The target is a bacterial response regulator.

Target sequence: MKKTFTILVADRNRNIRDFLRRELSAEGYEVAVAGDGGQILAEIERENGVDLLVFDLEIPDADSSKIFEKIQRRQPPLPVVIHTFLTEESERDFSLNKGEIYIEKSGNIDLLKTAIADMLKRFYPDHPLNTGPADLAR

Starting binder sequence: MSEKELRKLFRKIRKILLEIAAEIKEEAKKKGLTKKEFRKILKGVMEVVYPALKEANIPNLDDFYVFLMSTVFYGDDYDFDEEEQ

Folding the sequences together gives this model.
Amino acid sequence: MKKTFTILVADRNRNIRDFLRRELSAEGYEVAVAGDGGQILAEIERENGVDLLVFDLEIPDADSSKIFEKIQRRQPPLPVVIHTFLTEESERDFSLNKGEIYIEKSGNIDLLKTAIADMLKRFYPDHPLNTGPADLAR
Amino acid sequence: MSEKELRKLFRKIRKILLEIAAEIKEEAKKKGLTKKEFRKILKGVMEVVYPALKEANIPNLDDFYVFLMSTVFYGDDYDFDEEEQ
């Protein structure tokens, strides 16, 4: 069965997709990319293809509500980390209206990496990659 | 500098660059410049801005620069492609 997690990076910008692919591959992930909403939907609907979505809300041709609806219909639901530019207004809106995990596009890529690892452990606690020696000793 | 202060600084830098890019875009449209010509001007602006920011020793700037360049080049650039200028 699959030996690594596959992360889908959804961002309209090719340079950001290339940057995130490099950074996340260095963490041991397989990385798929999507540049628009149609590509996101195509990747999400593939069986055994994607374990987590890194989603930029500014991506074109994306009805975020439609994408999130399809995500929720998967069994199990696909974990999502929102990685997008924020303003003070949009940060307040996310805090008030959504339980979604968001990471602001900033200069600190380690925050994104930590969020991805935490979400994968939460959604796939029995996966061999998440059952390291510390977990087995319990 | 705290992570919260750094994020606020990057939001401010990004906002300023978007405002500058928007003004340059309006002038470029008035002069009938192509998307390629507009992007060349913005690249020139960033070649001045980035060294100045490096002199300020801002943490994580190199990674943030990737995000800044994406902001400057991809905001509203699809308008230019469809007019064949």

All structures and outcomes here come from computational prediction, not measurement, so real binding may differ.

## Mutant 1

The starting binder has no reliable pose on the target. What does D63N+D79S, in its helix 3 and a loop, do?

Result: The mutant is expected to be a stronger binder and becomes the current lead. N63 rests against target F19 and G107 and hydrogen-bonds to the G107 backbone, while S79 makes no lasting contact. A neutral amide probably suits this partly nonpolar spot better than a charge, though neither change is tested alone.

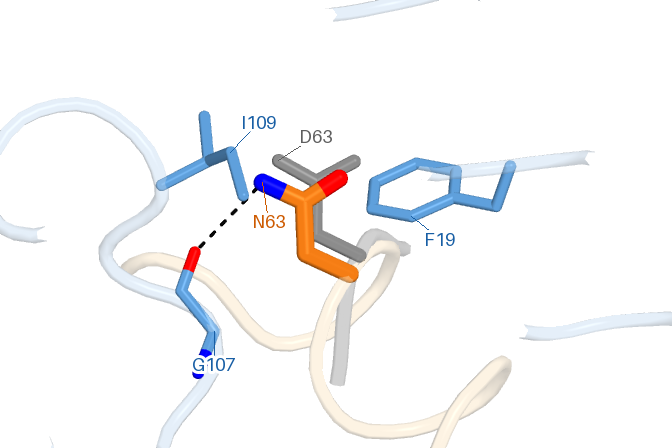
D63N near target F19, G107 and I109, with the old side chain gray, the new one orange and target residues blue. These views use one predicted model apiece and draw its polar contacts as dashes; a bond that most other predictions lack is treated as absent in the text.

## Mutant 2

Binder F67, in helix 3, lies against target I16, F19, H83, F85 and K105, and loop residue F80 against N15. How does F67I+F80Y fare?

Result: It is predicted to be severely damaging. No dependable pose remains, perhaps because isoleucine cannot cover this largely nonpolar patch as a flat ring does.

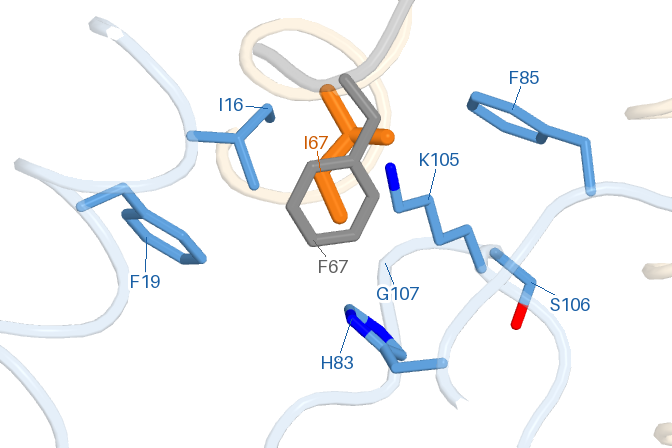
F67I among target I16, F19, H83 and F85.

## Mutant 3

Binder E3, in helix 1, hydrogen-bonds to target N108. What happens with E3T+F67M, which also puts a flexible chain on the F19/F85 patch?

Result: A much weaker binder is expected, with no trustworthy pose. Methionine is hydrophobic but may lack the necessary shape, and losing E3 could contribute.

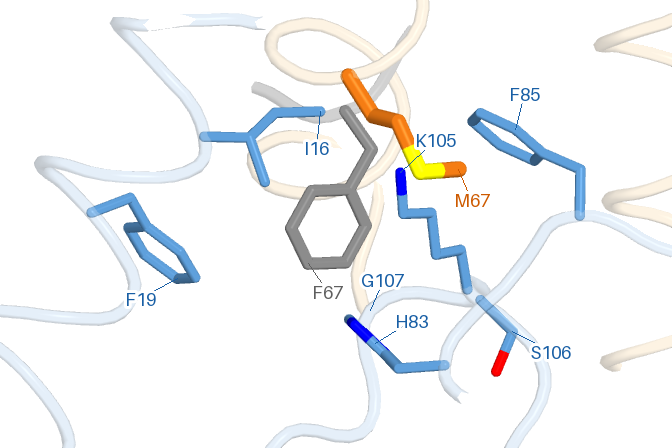
F67M overlaid on the earlier pose, near target I16, F19 and F85.

## Mutant 4

Binder F64, in helix 3, leans on target S106, while loop residue Y74 has no consistent partner. What follows from F64N+Y74P?

Result: This mutant is far superior by the score and becomes the current lead. N64 hydrogen-bonds to the target's G107 backbone, and P74 nestles against R12 with a backbone hydrogen bond. Binder F73 gains a backbone bond to target N13, and binder D76 bonds to the target's R14 backbone and forms a salt bridge with R17. Binder F10 leaves S106. Asparagine plausibly suits the exposed backbone at glycine while proline stiffens the binder's loop, but their shares cannot be separated.

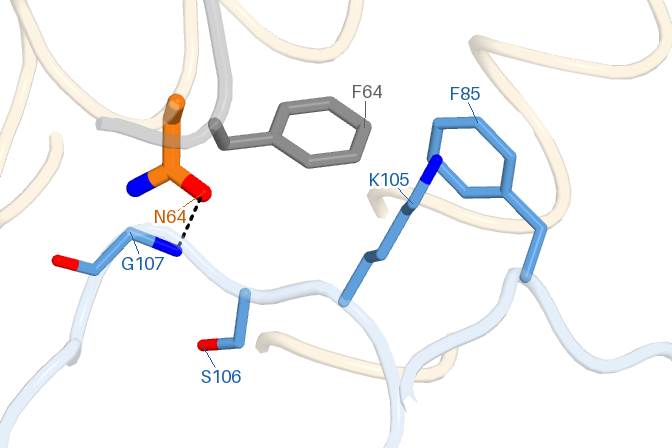
F64N beside target K105, S106 and G107.

## Mutant 5

Binder F67 now also reaches target S106 and G107, while A56, in helix 2, has no regular contact. How does A56K+F67I compare?

Result: The pair is predicted to be highly damaging. K56 finds no partner, and I67 loses target I16, H83 and G107. Smaller coverage of the patch probably outweighs new contacts from binder N60 and V66 to target N108 and N15.

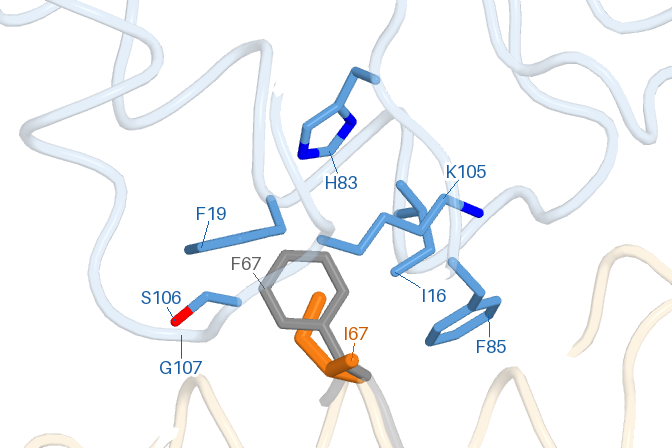
F67I with target I16, F19, H83, F85 and G107.

## Mutant 6

Binder N64 bonds to target G107, and F67 spans the F19/F85 patch. What does N64F+F67Y do?

Result: The mutant is far inferior by the score. F64 makes no steady contact, Y67 keeps only target F85, and binder P74 leaves target R12. Tyrosine's hydroxyl may not fit the patch, but the lost G107 bond could also be responsible.

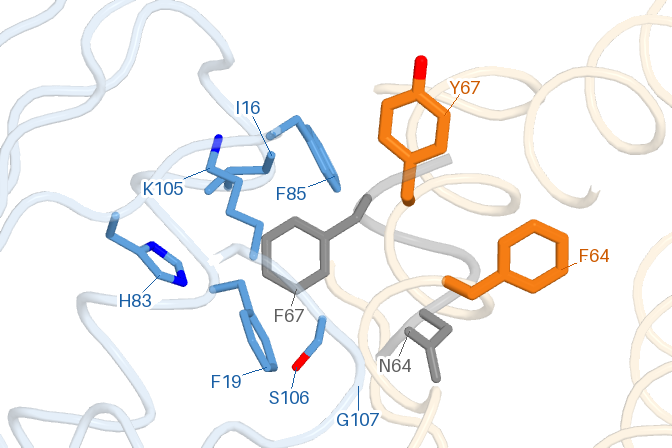
N64F and F67Y near target F19, F85 and G107.

## Mutant 7

Binder E3 now only grazes target S106, N108 and L111, and S70, in helix 3, sits against N13 and I16. What comes of E3D+S70D?

Result: Binding is expected to be much weaker. D3 and D70 gain hydrogen bonds to target N108 and N13, respectively, but binder F73 loses its bond to N13 and P74 comes off R12. A carboxylate beside nonpolar I16 may be costly and may displace the binder's loop.

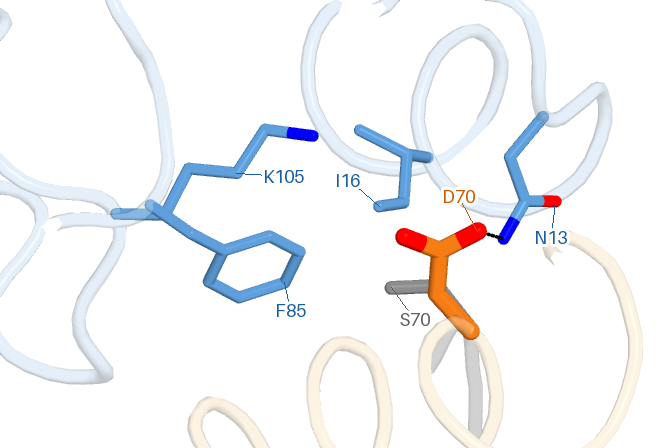
S70D beside target N13 and I16.

## Mutant 8

Binder R11, in helix 1, touches target T87 and forms salt bridges with E88, E91 and E104, while F67 covers the F19/F85 patch. What is the effect of R11W+F67S?

Result: Heavy damage is predicted, and the pose becomes uncertain. Either change could explain it, since tryptophan has no charge for the glutamates and serine offers little nonpolar surface.

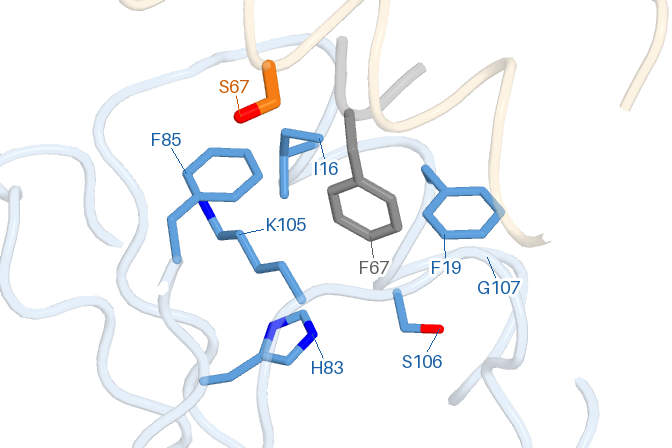
F67S overlaid on the earlier pose, among target I16, F19 and F85.

## Mutant 9

Binder Y78 rests on target N15 and hydrogen-bonds to it, while E82, also in a loop, has no stable contact. How does Y78T+E82M perform?

Result: It is predicted to be tolerated, with little difference, and the current lead is kept. Neither new residue holds the target, and binder D76 loses its bond to the target's R14 backbone. That bond and the N15 contact seem dispensable.

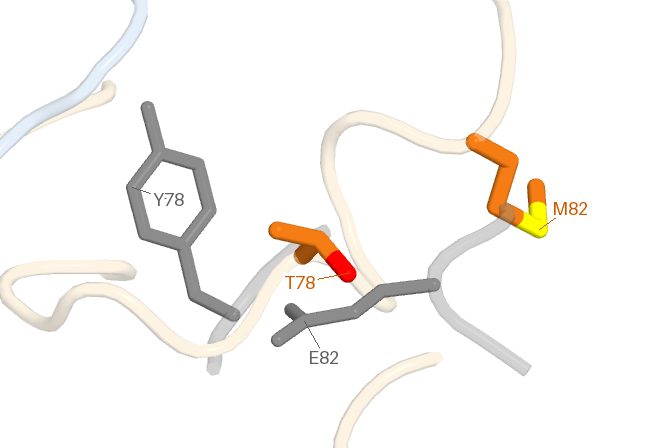
Y78T and E82M, with the old binder overlaid on the new pose and no target residue near enough to draw.

## Mutant 10

Binder V66 brushes target I16, next to F67 on the F19/F85 patch. What does V66E+F67L yield?

Result: It yields what is expected to be a far weaker binder, without a reliable pose. Leucine may not replace the ring, and glutamate may be unwelcome near I16.

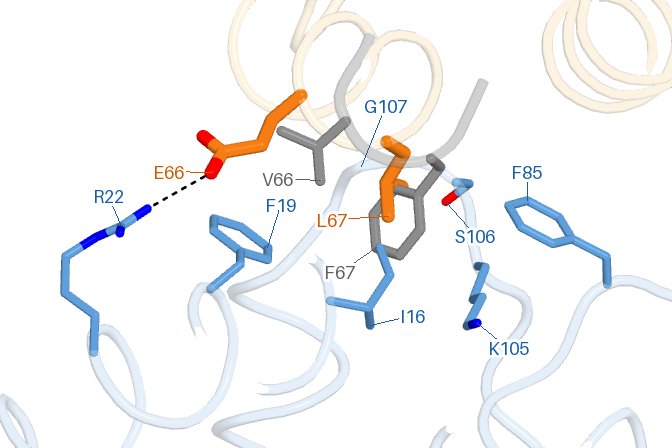
V66E and F67L near target I16, F19, R22 and F85.

## Mutant 11

Binder R11 pairs with target E88, E91 and E104, and Y78 bonds to N15. Where does R11Q+Y78F stand?

Result: It is inferior by the score. Q11 has only a hydrogen bond to target E104, and F78 leaves N15. The binder's P74 and D76 also lose target R12 and R17, respectively. Since replacing Y78 was tolerated earlier, the missing positive charge is the likelier cause.

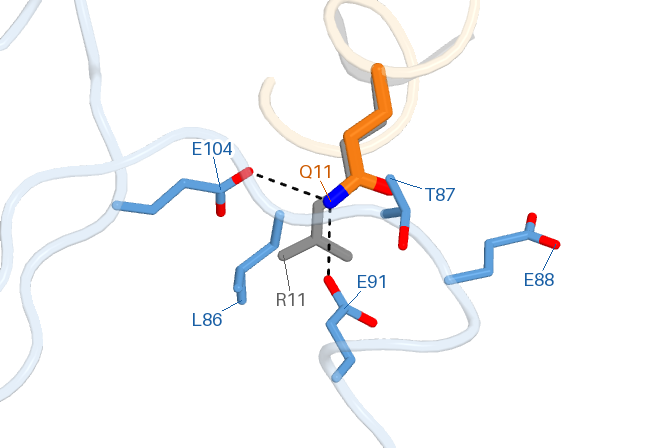
R11Q facing target E88, E91 and E104.

## Mutant 12

Binder E3 skims target S106, N108 and L111, while N63 touches F19 and bonds to G107. What happens with E3Q+N63S?

Result: Weaker binding is expected. Q3 just reaches target N108, and S63 still touches F19 and G107 but loses the hydrogen bond, probably because it is too short. Binder R7 gains a salt bridge to target E91, apparently without making up the difference.

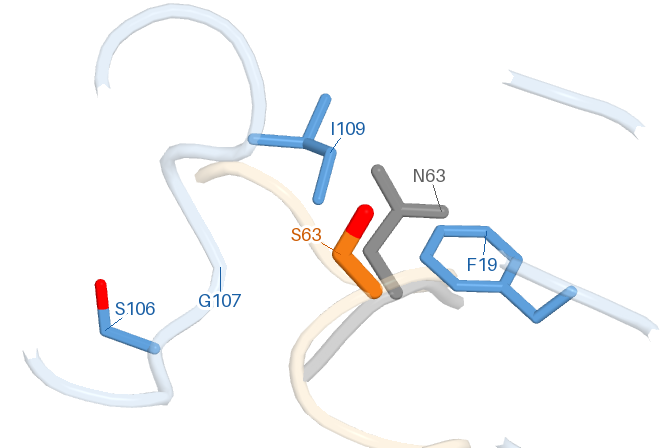
N63S beside target F19 and G107.

## Mutant 13

The binder's R14, in helix 1, forms a salt bridge with target E58 and lies on F85, while V66 lightly touches I16. How does R14E+V66Y turn out?

Result: The pair is predicted to be very damaging, and no clear pose emerges. Glutamate would be expected to repel E58, though tyrosine's bulk may also interfere.

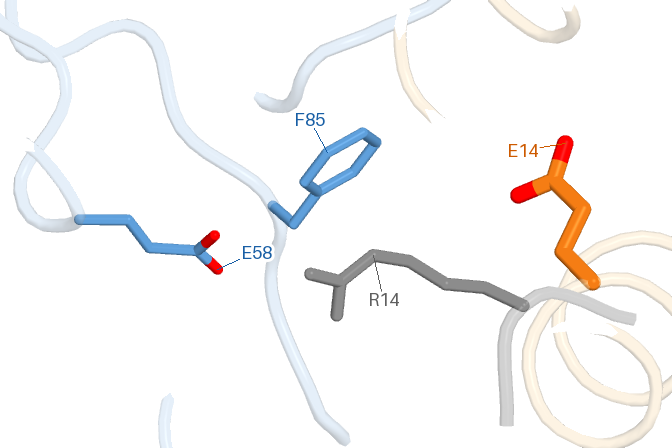
R14E overlaid on the earlier pose, near target E58 and F85.

## Mutant 14

Binder N63 bonds to target G107 and shares F19 with F67. What does moving the ring, through N63Y+F67I, do?

Result: The mutant is inferior by the score. Y63 contacts target F19, H83, S106, G107 and I109, hydrogen-bonding to H83 and the S106 backbone, while I67 keeps only I16, F85 and K105. Other contacts shift, and binder R14 loses target E58. The drop is smaller than in mutant 5, so tyrosine may partly replace the missing ring.

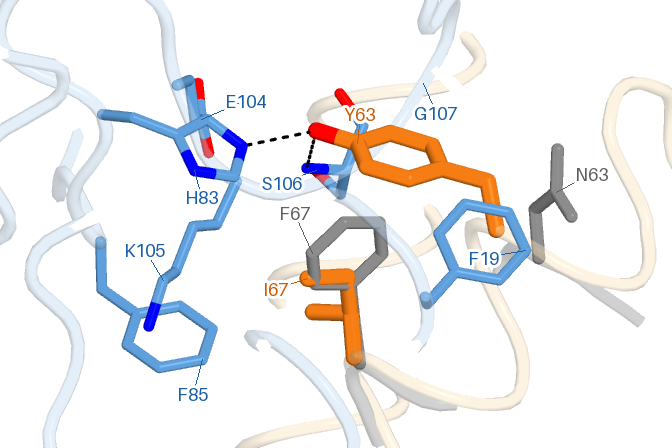
N63Y and F67I near target F19, H83, F85 and S106.

## Mutant 15

Binder F67 covers the F19/F85 patch, and P74 holds target R12. What is the outcome of F67M+P74Y?

Result: A much weaker binder is expected. M67 loses target H83 and G107, Y74 only skirts R12 and N13, and binder D76 drops its bond to the target's R14 backbone. Poorer packing and a looser loop may both contribute.

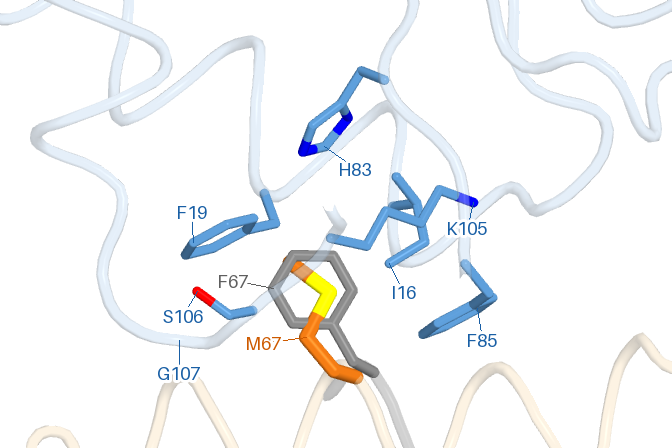
F67M among target I16, F19, H83 and F85.

## Mutant 16

Binder E3 lies at the edge of the interface near target N108, and binder R14 pairs with E58. How does E3Y+R14E fare?

Result: By the score it is far inferior, with no dependable pose. Both mutants carrying R14E behave this way, which points to charge repulsion without proving it.

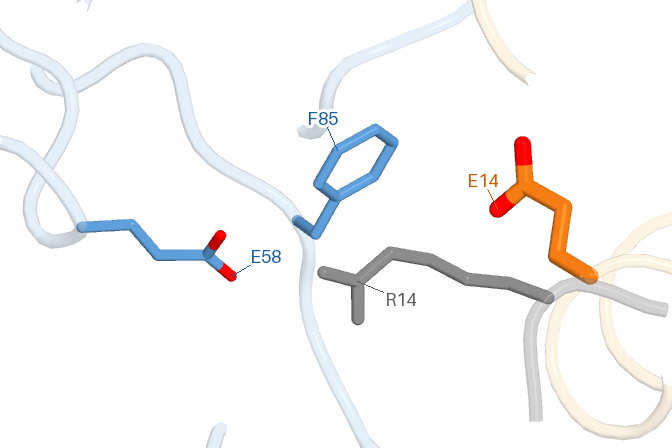
R14E overlaid on the earlier pose, beside target E58 and F85.

## Mutant 17

Binder R11 bridges to target E88, E91 and E104, while D76 bonds to the target's R14 backbone and pairs with R17. What does R11K+D76N do?

Result: It is predicted to be damaging. K11 bonds to the target's L86 backbone but keeps only the E104 salt bridge. N76 merely brushes target R12 and P60, and binder P74 leaves R12. Lysine probably cannot span the glutamates as arginine's broad tip does, and asparagine has no charge for R17.

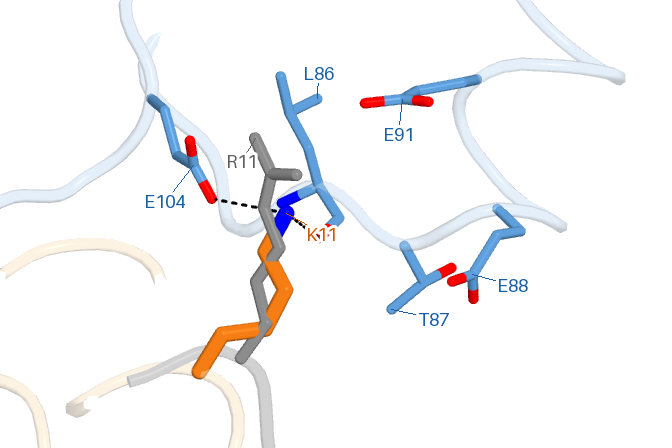
R11K near target L86, E88, E91 and E104.

## Mutant 18

Binder E3 makes glancing contact around target N108, and P74 sits against R12. What follows from E3V+P74M?

Result: Far weaker binding is expected, and the pose is no longer reliable. Losing proline may loosen the loop, but an earlier lead held a pose without it. E3 may therefore matter more than its light contacts suggest.

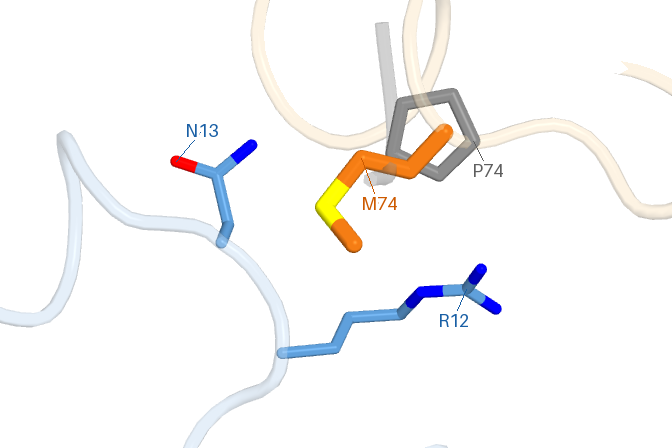
P74M overlaid on the earlier pose, near target R12 and N13.

## What the target favors

The best design is mutant 4, carrying D63N+F64N+Y74P+D79S. It has a confidently predicted interface and is expected to bind far more strongly than the start.

Final binder sequence: MSEKELRKLFRKIRKILLEIAAEIKEEAKKKGLTKKEFRKILKGVMEVVYPALKEANIPNLDNNYVFLMSTVFPGDDYSFDEEEQ

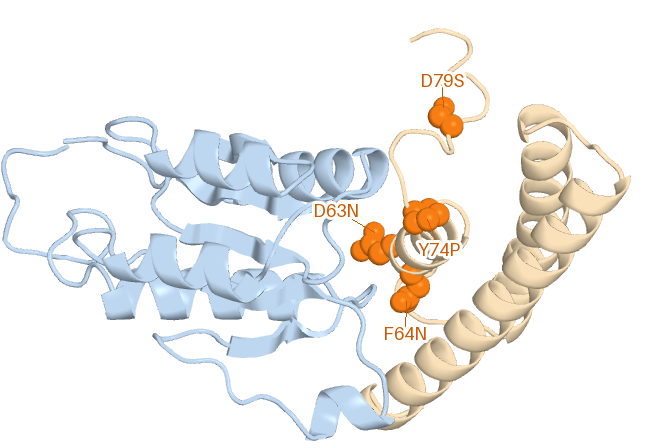
The final complex, with the target pale blue, the binder pale orange and side chains that differ from the start as orange spheres.

Because changes came in pairs, single-position preferences are inferences. The predictions favor phenylalanine at binder position 67, covering target I16, F19, H83 and F85; every mutant with a smaller, aliphatic or hydroxyl-bearing replacement fares worse. Beside it, they favor asparagines at 63 and 64 to hydrogen-bond with the target's G107 backbone.

In the binder's helix 1, they favor arginine at 11 for target E88, E91 and E104, and at 14 for E58. Along the target's R12 to R17 stretch, they favor a small neutral serine at binder position 70, proline at 74 and aspartate at 76, while Y78 and E82 appear replaceable.

The predictions argue against acidic side chains at binder positions 14 and 70, against shortening or neutralizing R11, and against adding hydrogen bonds at the expense of the loop's contacts. They also suggest keeping E3, since every mutant that replaces it fares worse, although the contacts do not explain why.